Engineer: A binder has to pay for stripping water from polar groups while finding enough nonpolar surface to bury. This site, on a stress-response A/B barrel domain-containing protein from Helotiales, mixes both kinds of chemistry across helix, loop and strand. Our binder is a nanobody, with each chain numbered sequentially.

The target is: MAGIIRITMFKAPTQSSRDALLKNYEKLSKTAVKNSTPYILSLQAGESQPNDPRTQGYSVVAKTEFKDLEDMKYYEDSCEAHRWFKGEVKNLGVEGVCCVFFEASVVG

The starting binder is: QLQLVESGGGLVQAGGSLRLSCTASGSARWYGWFRQGPGKEREFVAVISADSEFTYYVDSVKGRFTISRDNAKNTLYLQMNSLKSEDTAVYYCAAWTYEGRLKRYWGKGTRVTVSS

Backbone model:
Amino acid sequence: MAGIIRITMFKAPTQSSRDALLKNYEKLSKTAVKNSTPYILSLQAGESQPNDPRTQGYSVVAKTEFKDLEDMKYYEDSCEAHRWFKGEVKNLGVEGVCCVFFEASVVG
Amino acid sequence: QLQLVESGGGLVQAGGSLRLSCTASGSARWYGWFRQGPGKEREFVAVISADSEFTYYVDSVKGRFTISRDNAKNTLYLQMNSLKSEDTAVYYCAAWTYEGRLKRYWGKGTRVTVSS
């Protein structure tokens, strides 16, 4: 059963911006629907752990999982909850975003 | 494994009302009702978040059906008013958990027949 894993990382420089991102991810997890039912297989978000120079300023990380590419594209293009989330991000002073997605080739 | 047991189905005249119940054996993040009419695929009816903050309905039941929960009894309800013959179906309780991933569970169903 192949799924899509999406990693989104934010350069959120202030504690208030990090707290807001996490609160907004919590709301996103409770509100995201496709055809009126929940569809995100997993959503986890947190602040990155203490100083490591390899972190490169990314301070909030979220992992979302989807059944397939169609659901991930729906999340990106059509999901009202995610549209709200992205709108909120614009107000938080985020200095960078890195977003990748993949299908797992290696499973431990 | 989450267990869901529906009750409250029966025969009712068009224009009448009926309340369905579903008792869950454990906690879930979302609860809902689906239905399957004769010769049709199972279709979405209504869904409610565990904290009752969010609800969604299929358009054909809006204003007539109300989904709700009694959290203390871990029981989901569907109040069905102004029933129509097209509401005739087996109604299934559903619940969604996150056991590492989103997982949906079904009850066995309860039959609702709306006579004209």

Analyst: Every structure and outcome here is a computed prediction, untested by experiment. The starting binder has no reliably modelled position on the target.

Engineer: Would leucine in place of Tyr98, in the binder's CDR3 loop, tighten or loosen the grip?

Analyst: Loosen it, by prediction. An aromatic ring gives way to a smaller aliphatic group, but neither version docks convincingly, so contacts cannot explain the loss. The start remains the incumbent, our best design so far.

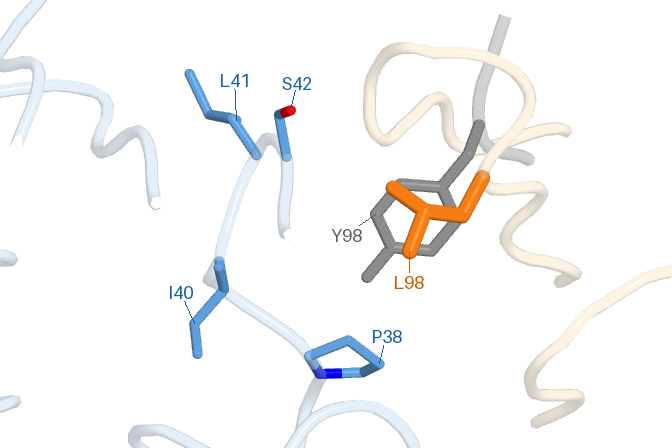
Leucine in place of binder Tyr98 near target Pro38, Ile40, Leu41 and Ser42, with the old side chain gray, the new one orange and target residues blue. The close-ups each come from a single predicted structure, whose polar contacts are dashed; a bond that most other predictions lack is treated as absent in the text.

Engineer: What's the effect of isoleucine in place of Gly100, in the same loop?

Analyst: Negative, as computed. The edit adds branched bulk where there is no side chain, but without a dependable pose the cause stays open.

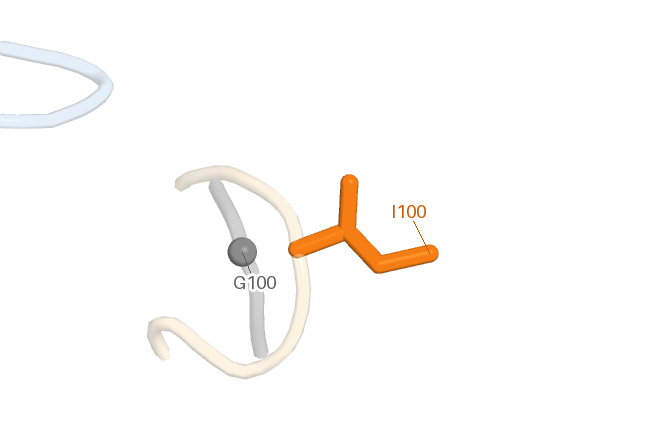
Isoleucine in place of binder Gly100, with no target residue close enough to draw.

Engineer: Weaker or stronger: the binder with leucine in place of Tyr56, just past CDR2?

Analyst: Stronger in the prediction, and this candidate becomes the incumbent. A well-defined pose now emerges, with Leu56 against target Ser36. The shorter side chain may fit beside that target loop more easily than tyrosine does.

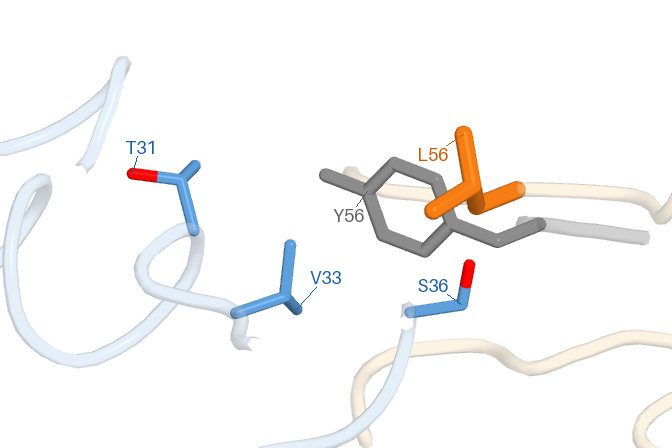
Leucine in place of binder Tyr56, with target Thr31, Val33 and Ser36.

Engineer: Does the candidate with valine in place of Leu102, in CDR3, bind more tightly than the incumbent?

Analyst: No; predicted binding is far weaker. Leu102 nestles against target Pro38, Tyr39 and Leu41, and its backbone hydrogen-bonds to that of Leu41. With valine, the pose becomes uncertain. Being shorter and branched nearer the backbone, it probably cannot cover the same nonpolar patch.

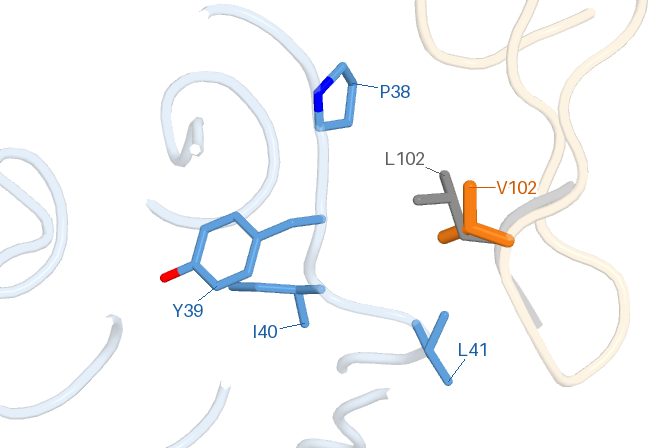
Valine in place of binder Leu102, overlaid on the earlier design's pose, with target Pro38, Tyr39, Ile40 and Leu41.

Engineer: Is binding increased, decreased or unchanged with leucine in place of the binder's neighbouring Arg101?

Analyst: Sharply decreased, as modelled. Arginine lies against target Leu41 and forms a salt bridge with target Glu65. Leucine offers nonpolar surface but no charge, which may be why this candidate has no settled placement.

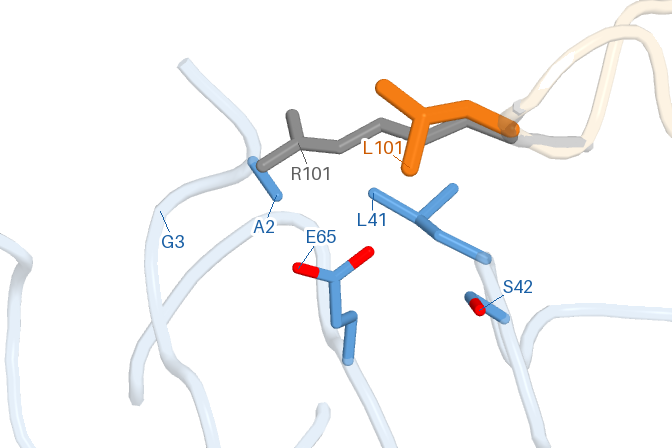
Leucine in place of binder Arg101, with target residues including Leu41, Ser42 and Glu65.

Engineer: Would tyrosine in place of Phe54, in CDR2, tighten or loosen the grip?

Analyst: Loosen it, the prediction says. The phenyl ring rests on target Thr31 and Val33, whereas the tyrosine version cannot be placed with confidence. Its added hydroxyl may be awkward to accommodate there.

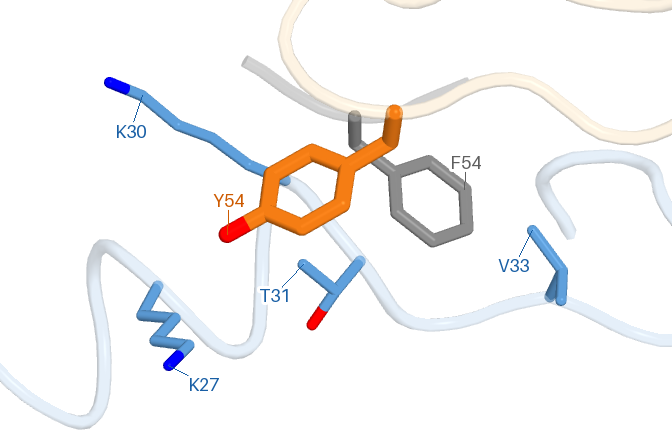
Tyrosine in place of binder Phe54, with target Lys27, Lys30, Thr31 and Val33.

Engineer: What's the effect of proline in place of the binder's Gly100?

Analyst: Positive, by a large predicted margin, so Pro100 joins Leu56 in the incumbent. Glycine grazes target Leu41, Ser42 and Glu65, and proline grazes only the first two, so contacts don't explain the gain. Proline's ring restricts the backbone and may hold CDR3 in a useful shape. Isoleucine lacks that ring, though its result comes from a different incumbent.

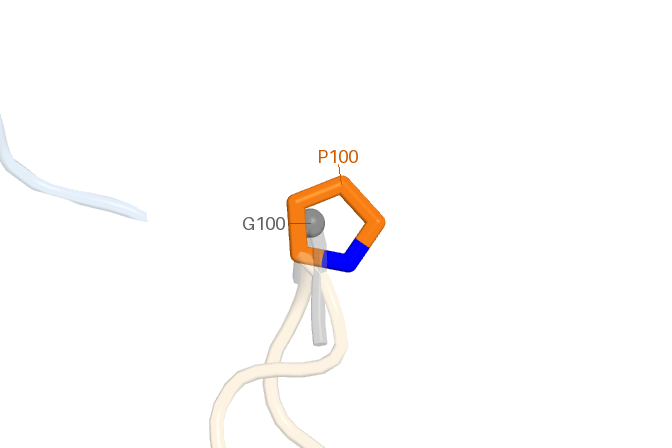
Proline in place of binder Gly100, with no target residue near enough to show.

Engineer: Weaker or stronger: glycine in place of the binder's Arg101?

Analyst: Much weaker, by prediction. In this incumbent, arginine hydrogen-bonds to the backbone of target Met1 besides meeting Leu41 and Glu65. Glycine removes the whole side chain, and no reliable pose remains. Both replacements lose the positive charge, which suggests the salt bridge matters, though arginine's reach may count too.

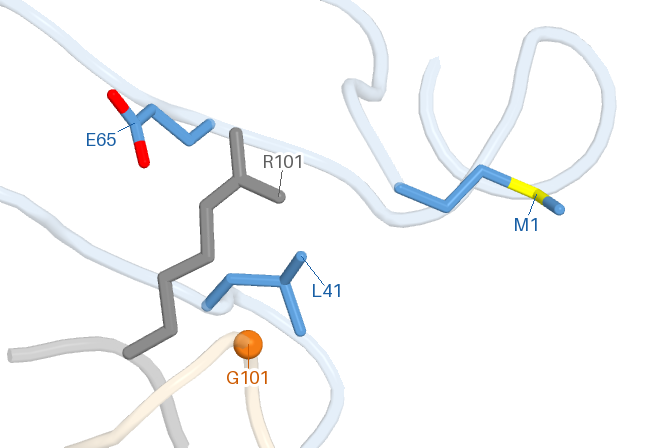
Glycine in place of binder Arg101, with target Met1, Leu41 and Glu65.

Engineer: With tyrosine in place of its Leu102, does the binder hold more tightly than the incumbent?

Analyst: No; computed binding is far weaker. Leucine's fit against target Pro38, Tyr39 and Leu41, backbone hydrogen bond included, gives way to uncertain docking. Since smaller valine and larger tyrosine both lose, this patch seems to select for shape.

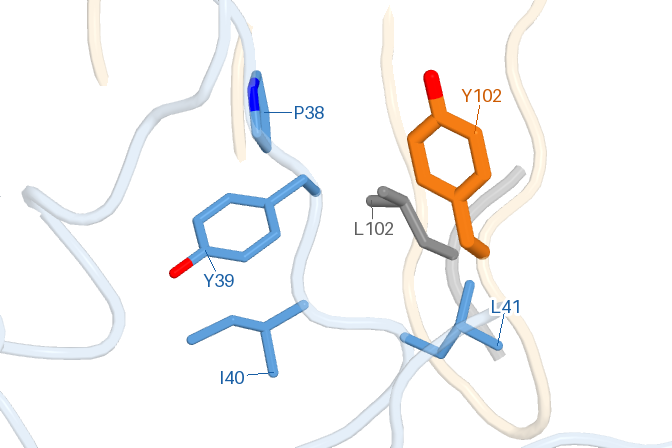
Tyrosine in place of binder Leu102, overlaid on the earlier design's pose, with target Pro38, Tyr39, Ile40 and Leu41.

Engineer: Classify binding with glutamate in place of Arg29, in CDR1: increased, decreased or unchanged?

Analyst: Greatly decreased in the prediction. Arginine only brushes target Ser29, too little to explain why the glutamate version lacks a clear pose. Reversing the charge might disturb the loop or its electrostatic surroundings.

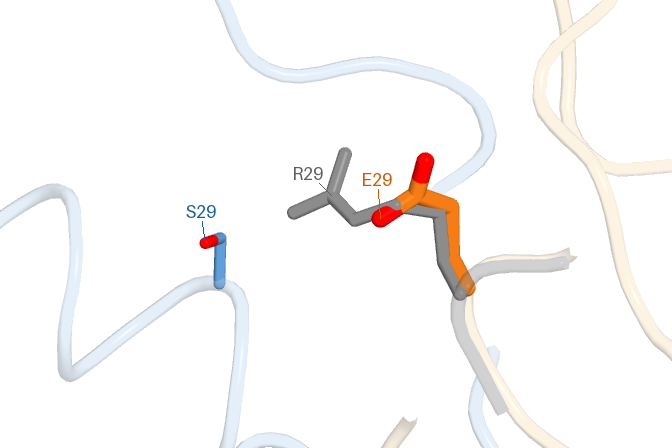
Glutamate in place of binder Arg29, with target Ser29.

Engineer: Would threonine in place of Val47, in the framework before CDR2, tighten or loosen the grip?

Analyst: Loosen it, as modelled. Both residues just skim target Ser36. Elsewhere, binder Phe44 loses its packing on target Thr37, while binder Phe54 picks up target Lys27 and Lys30. Trading a methyl for a hydroxyl may shift how the binder sits, with the new contacts failing to compensate.

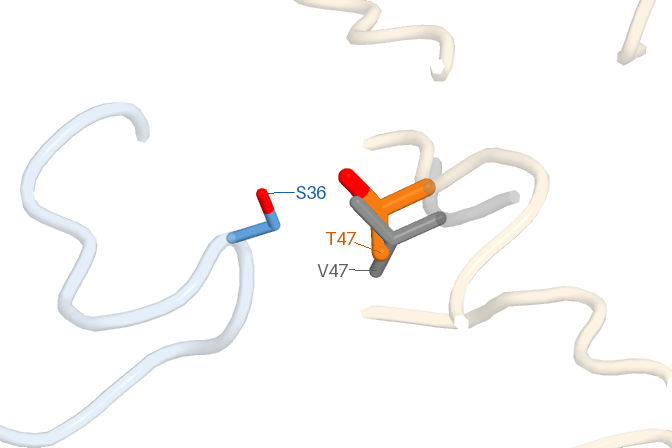
Threonine in place of binder Val47, with target Ser36.

Engineer: What's the effect of tyrosine in place of Phe54 now that the binder carries Pro100?

Analyst: Negative, and this time the predicted loss is large. Either ring leans on target Thr31, but binder Trp30 loses contact with target Val33. Tyrosine loses in both backgrounds, so the hydroxyl appears unwelcome, perhaps because it sheds water without gaining a partner.

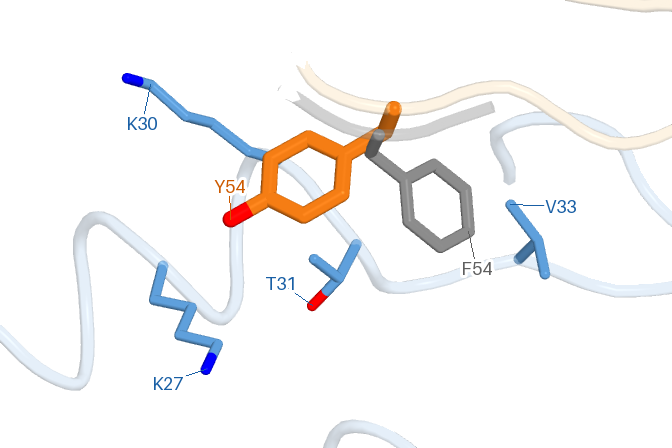
Tyrosine in place of binder Phe54, shown with target Lys27, Lys30, Thr31 and Val33.

Engineer: Weaker or stronger: the current incumbent with leucine in place of Tyr98?

Analyst: Stronger, as computed, and Leu98 is carried forward. Tyrosine packs against target Leu41, which leucine hardly reaches. Meanwhile binder Trp30 gives up target Thr31 and Val33 and gains a hydrogen bond to the backbone of target Lys30, and binder Ser49 settles against that lysine. The smaller residue may let the binder reseat. The same edit hurts the starting design, so its value apparently depends on Leu56, Pro100 or both.

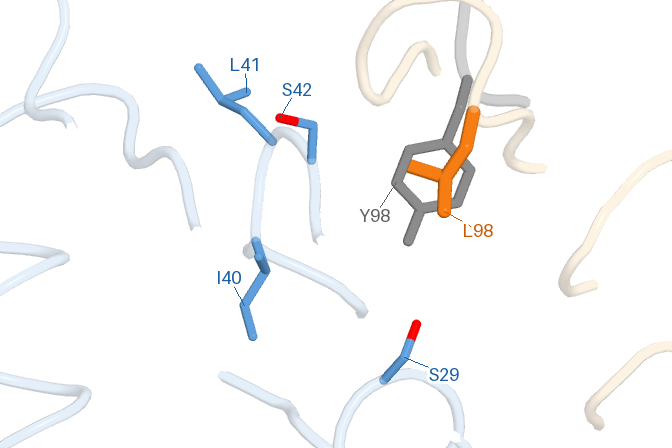
Leucine in place of binder Tyr98, with target Ser29, Ile40, Leu41 and Ser42.

Engineer: Does the candidate with histidine in place of Arg29 bind more tightly than this new incumbent?

Analyst: No; expected binding is much weaker. Arginine's light touch on target Ser29 goes, histidine makes no consistent contact, and binder Ser49 parts from target Lys30. That hints at an indirect effect of the shorter, mostly neutral side chain.

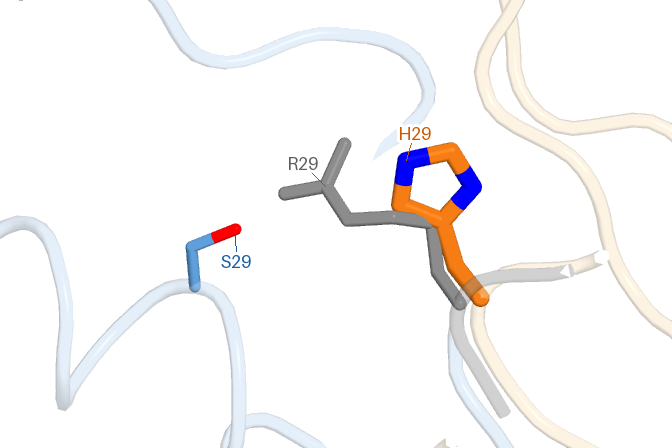
Histidine in place of binder Arg29, with target Ser29.

Engineer: Is binding increased, decreased or unchanged with tryptophan in place of Ser49, in CDR2?

Analyst: Decreased, and steeply, by prediction. Serine sits against target Lys30, while the tryptophan candidate has no trustworthy placement. A bulky indole probably crowds a spot suited to a small residue.

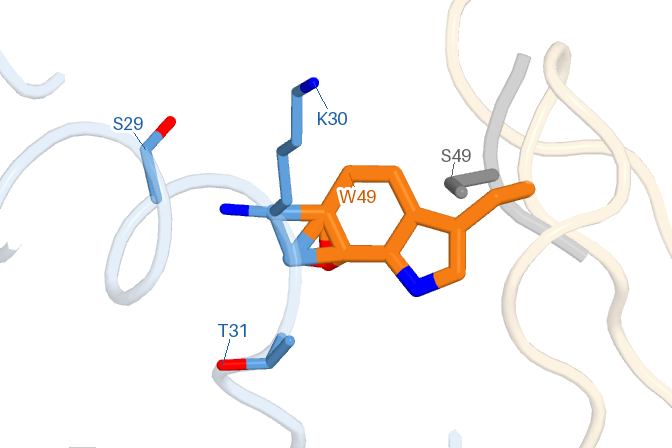
Tryptophan in place of binder Ser49, with target Ser29, Lys30 and Thr31.

Engineer: Would threonine in place of the binder's Arg29 tighten or loosen the grip?

Analyst: Loosen it greatly, as modelled. Arginine's glancing contact with target Ser29 gives way to an unresolved pose. Glutamate, histidine and threonine all lose heavily, so arginine's length or charge may support the binding arrangement in a way the contacts don't reveal.

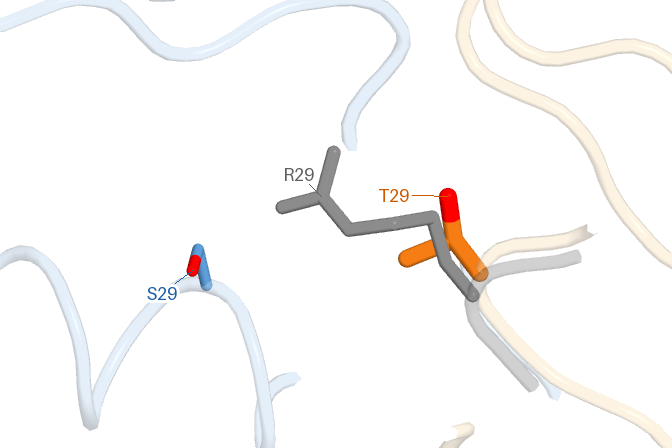
Threonine in place of binder Arg29, with target Ser29.

Engineer: Which candidate ranks best overall?

Analyst: The one with leucine in place of Tyr56, leucine in place of Tyr98 and proline in place of Gly100. It is predicted to bind far better than the start, with a confidently modelled interface.

Its sequence is: QLQLVESGGGLVQAGGSLRLSCTASGSARWYGWFRQGPGKEREFVAVISADSEFTLYVDSVKGRFTISRDNAKNTLYLQMNSLKSEDTAVYYCAAWTLEPRLKRYWGKGTRVTVSS

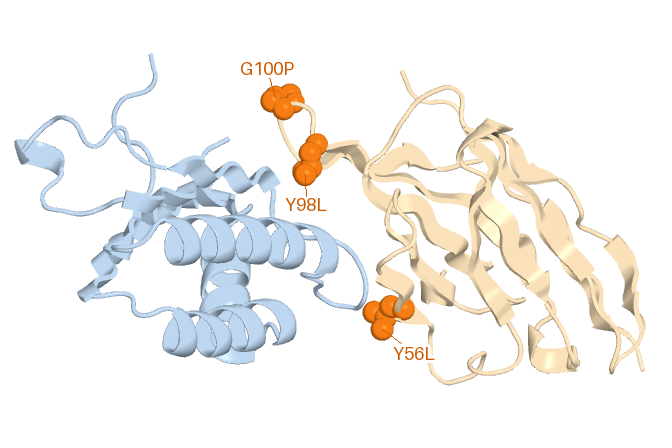
The whole final complex, with the target pale blue, the binder pale orange and side chains that differ from the start as orange spheres.

Engineer: What does this target want from a binder?

Analyst: The predictions favor leucine at binder position 102, covering target Pro38, Tyr39 and Leu41 and pairing with the Leu41 backbone, beside an arginine at 101 that reaches target Glu65. On the helix, target Lys30 forms salt bridges with binder Asp51 and Glu53 and is flanked by binder Trp30, Ser49 and Phe54. The target loop from Ser36 to Pro38 meets the binder's nonpolar Phe34, Phe44, Leu56 and Trp96. The roles of the two acids, the tryptophans, Phe34 and Phe44 rest on modelled contacts alone.

In the binder, the predictions also favor leucine at 56, proline at 100 and, with those present, leucine at 98. They argue against resizing Leu102, stripping the charge from Arg101, putting great bulk at 49 or introducing a hydroxyl at 47 or 54. They also favor keeping Arg29, however little of the target it touches.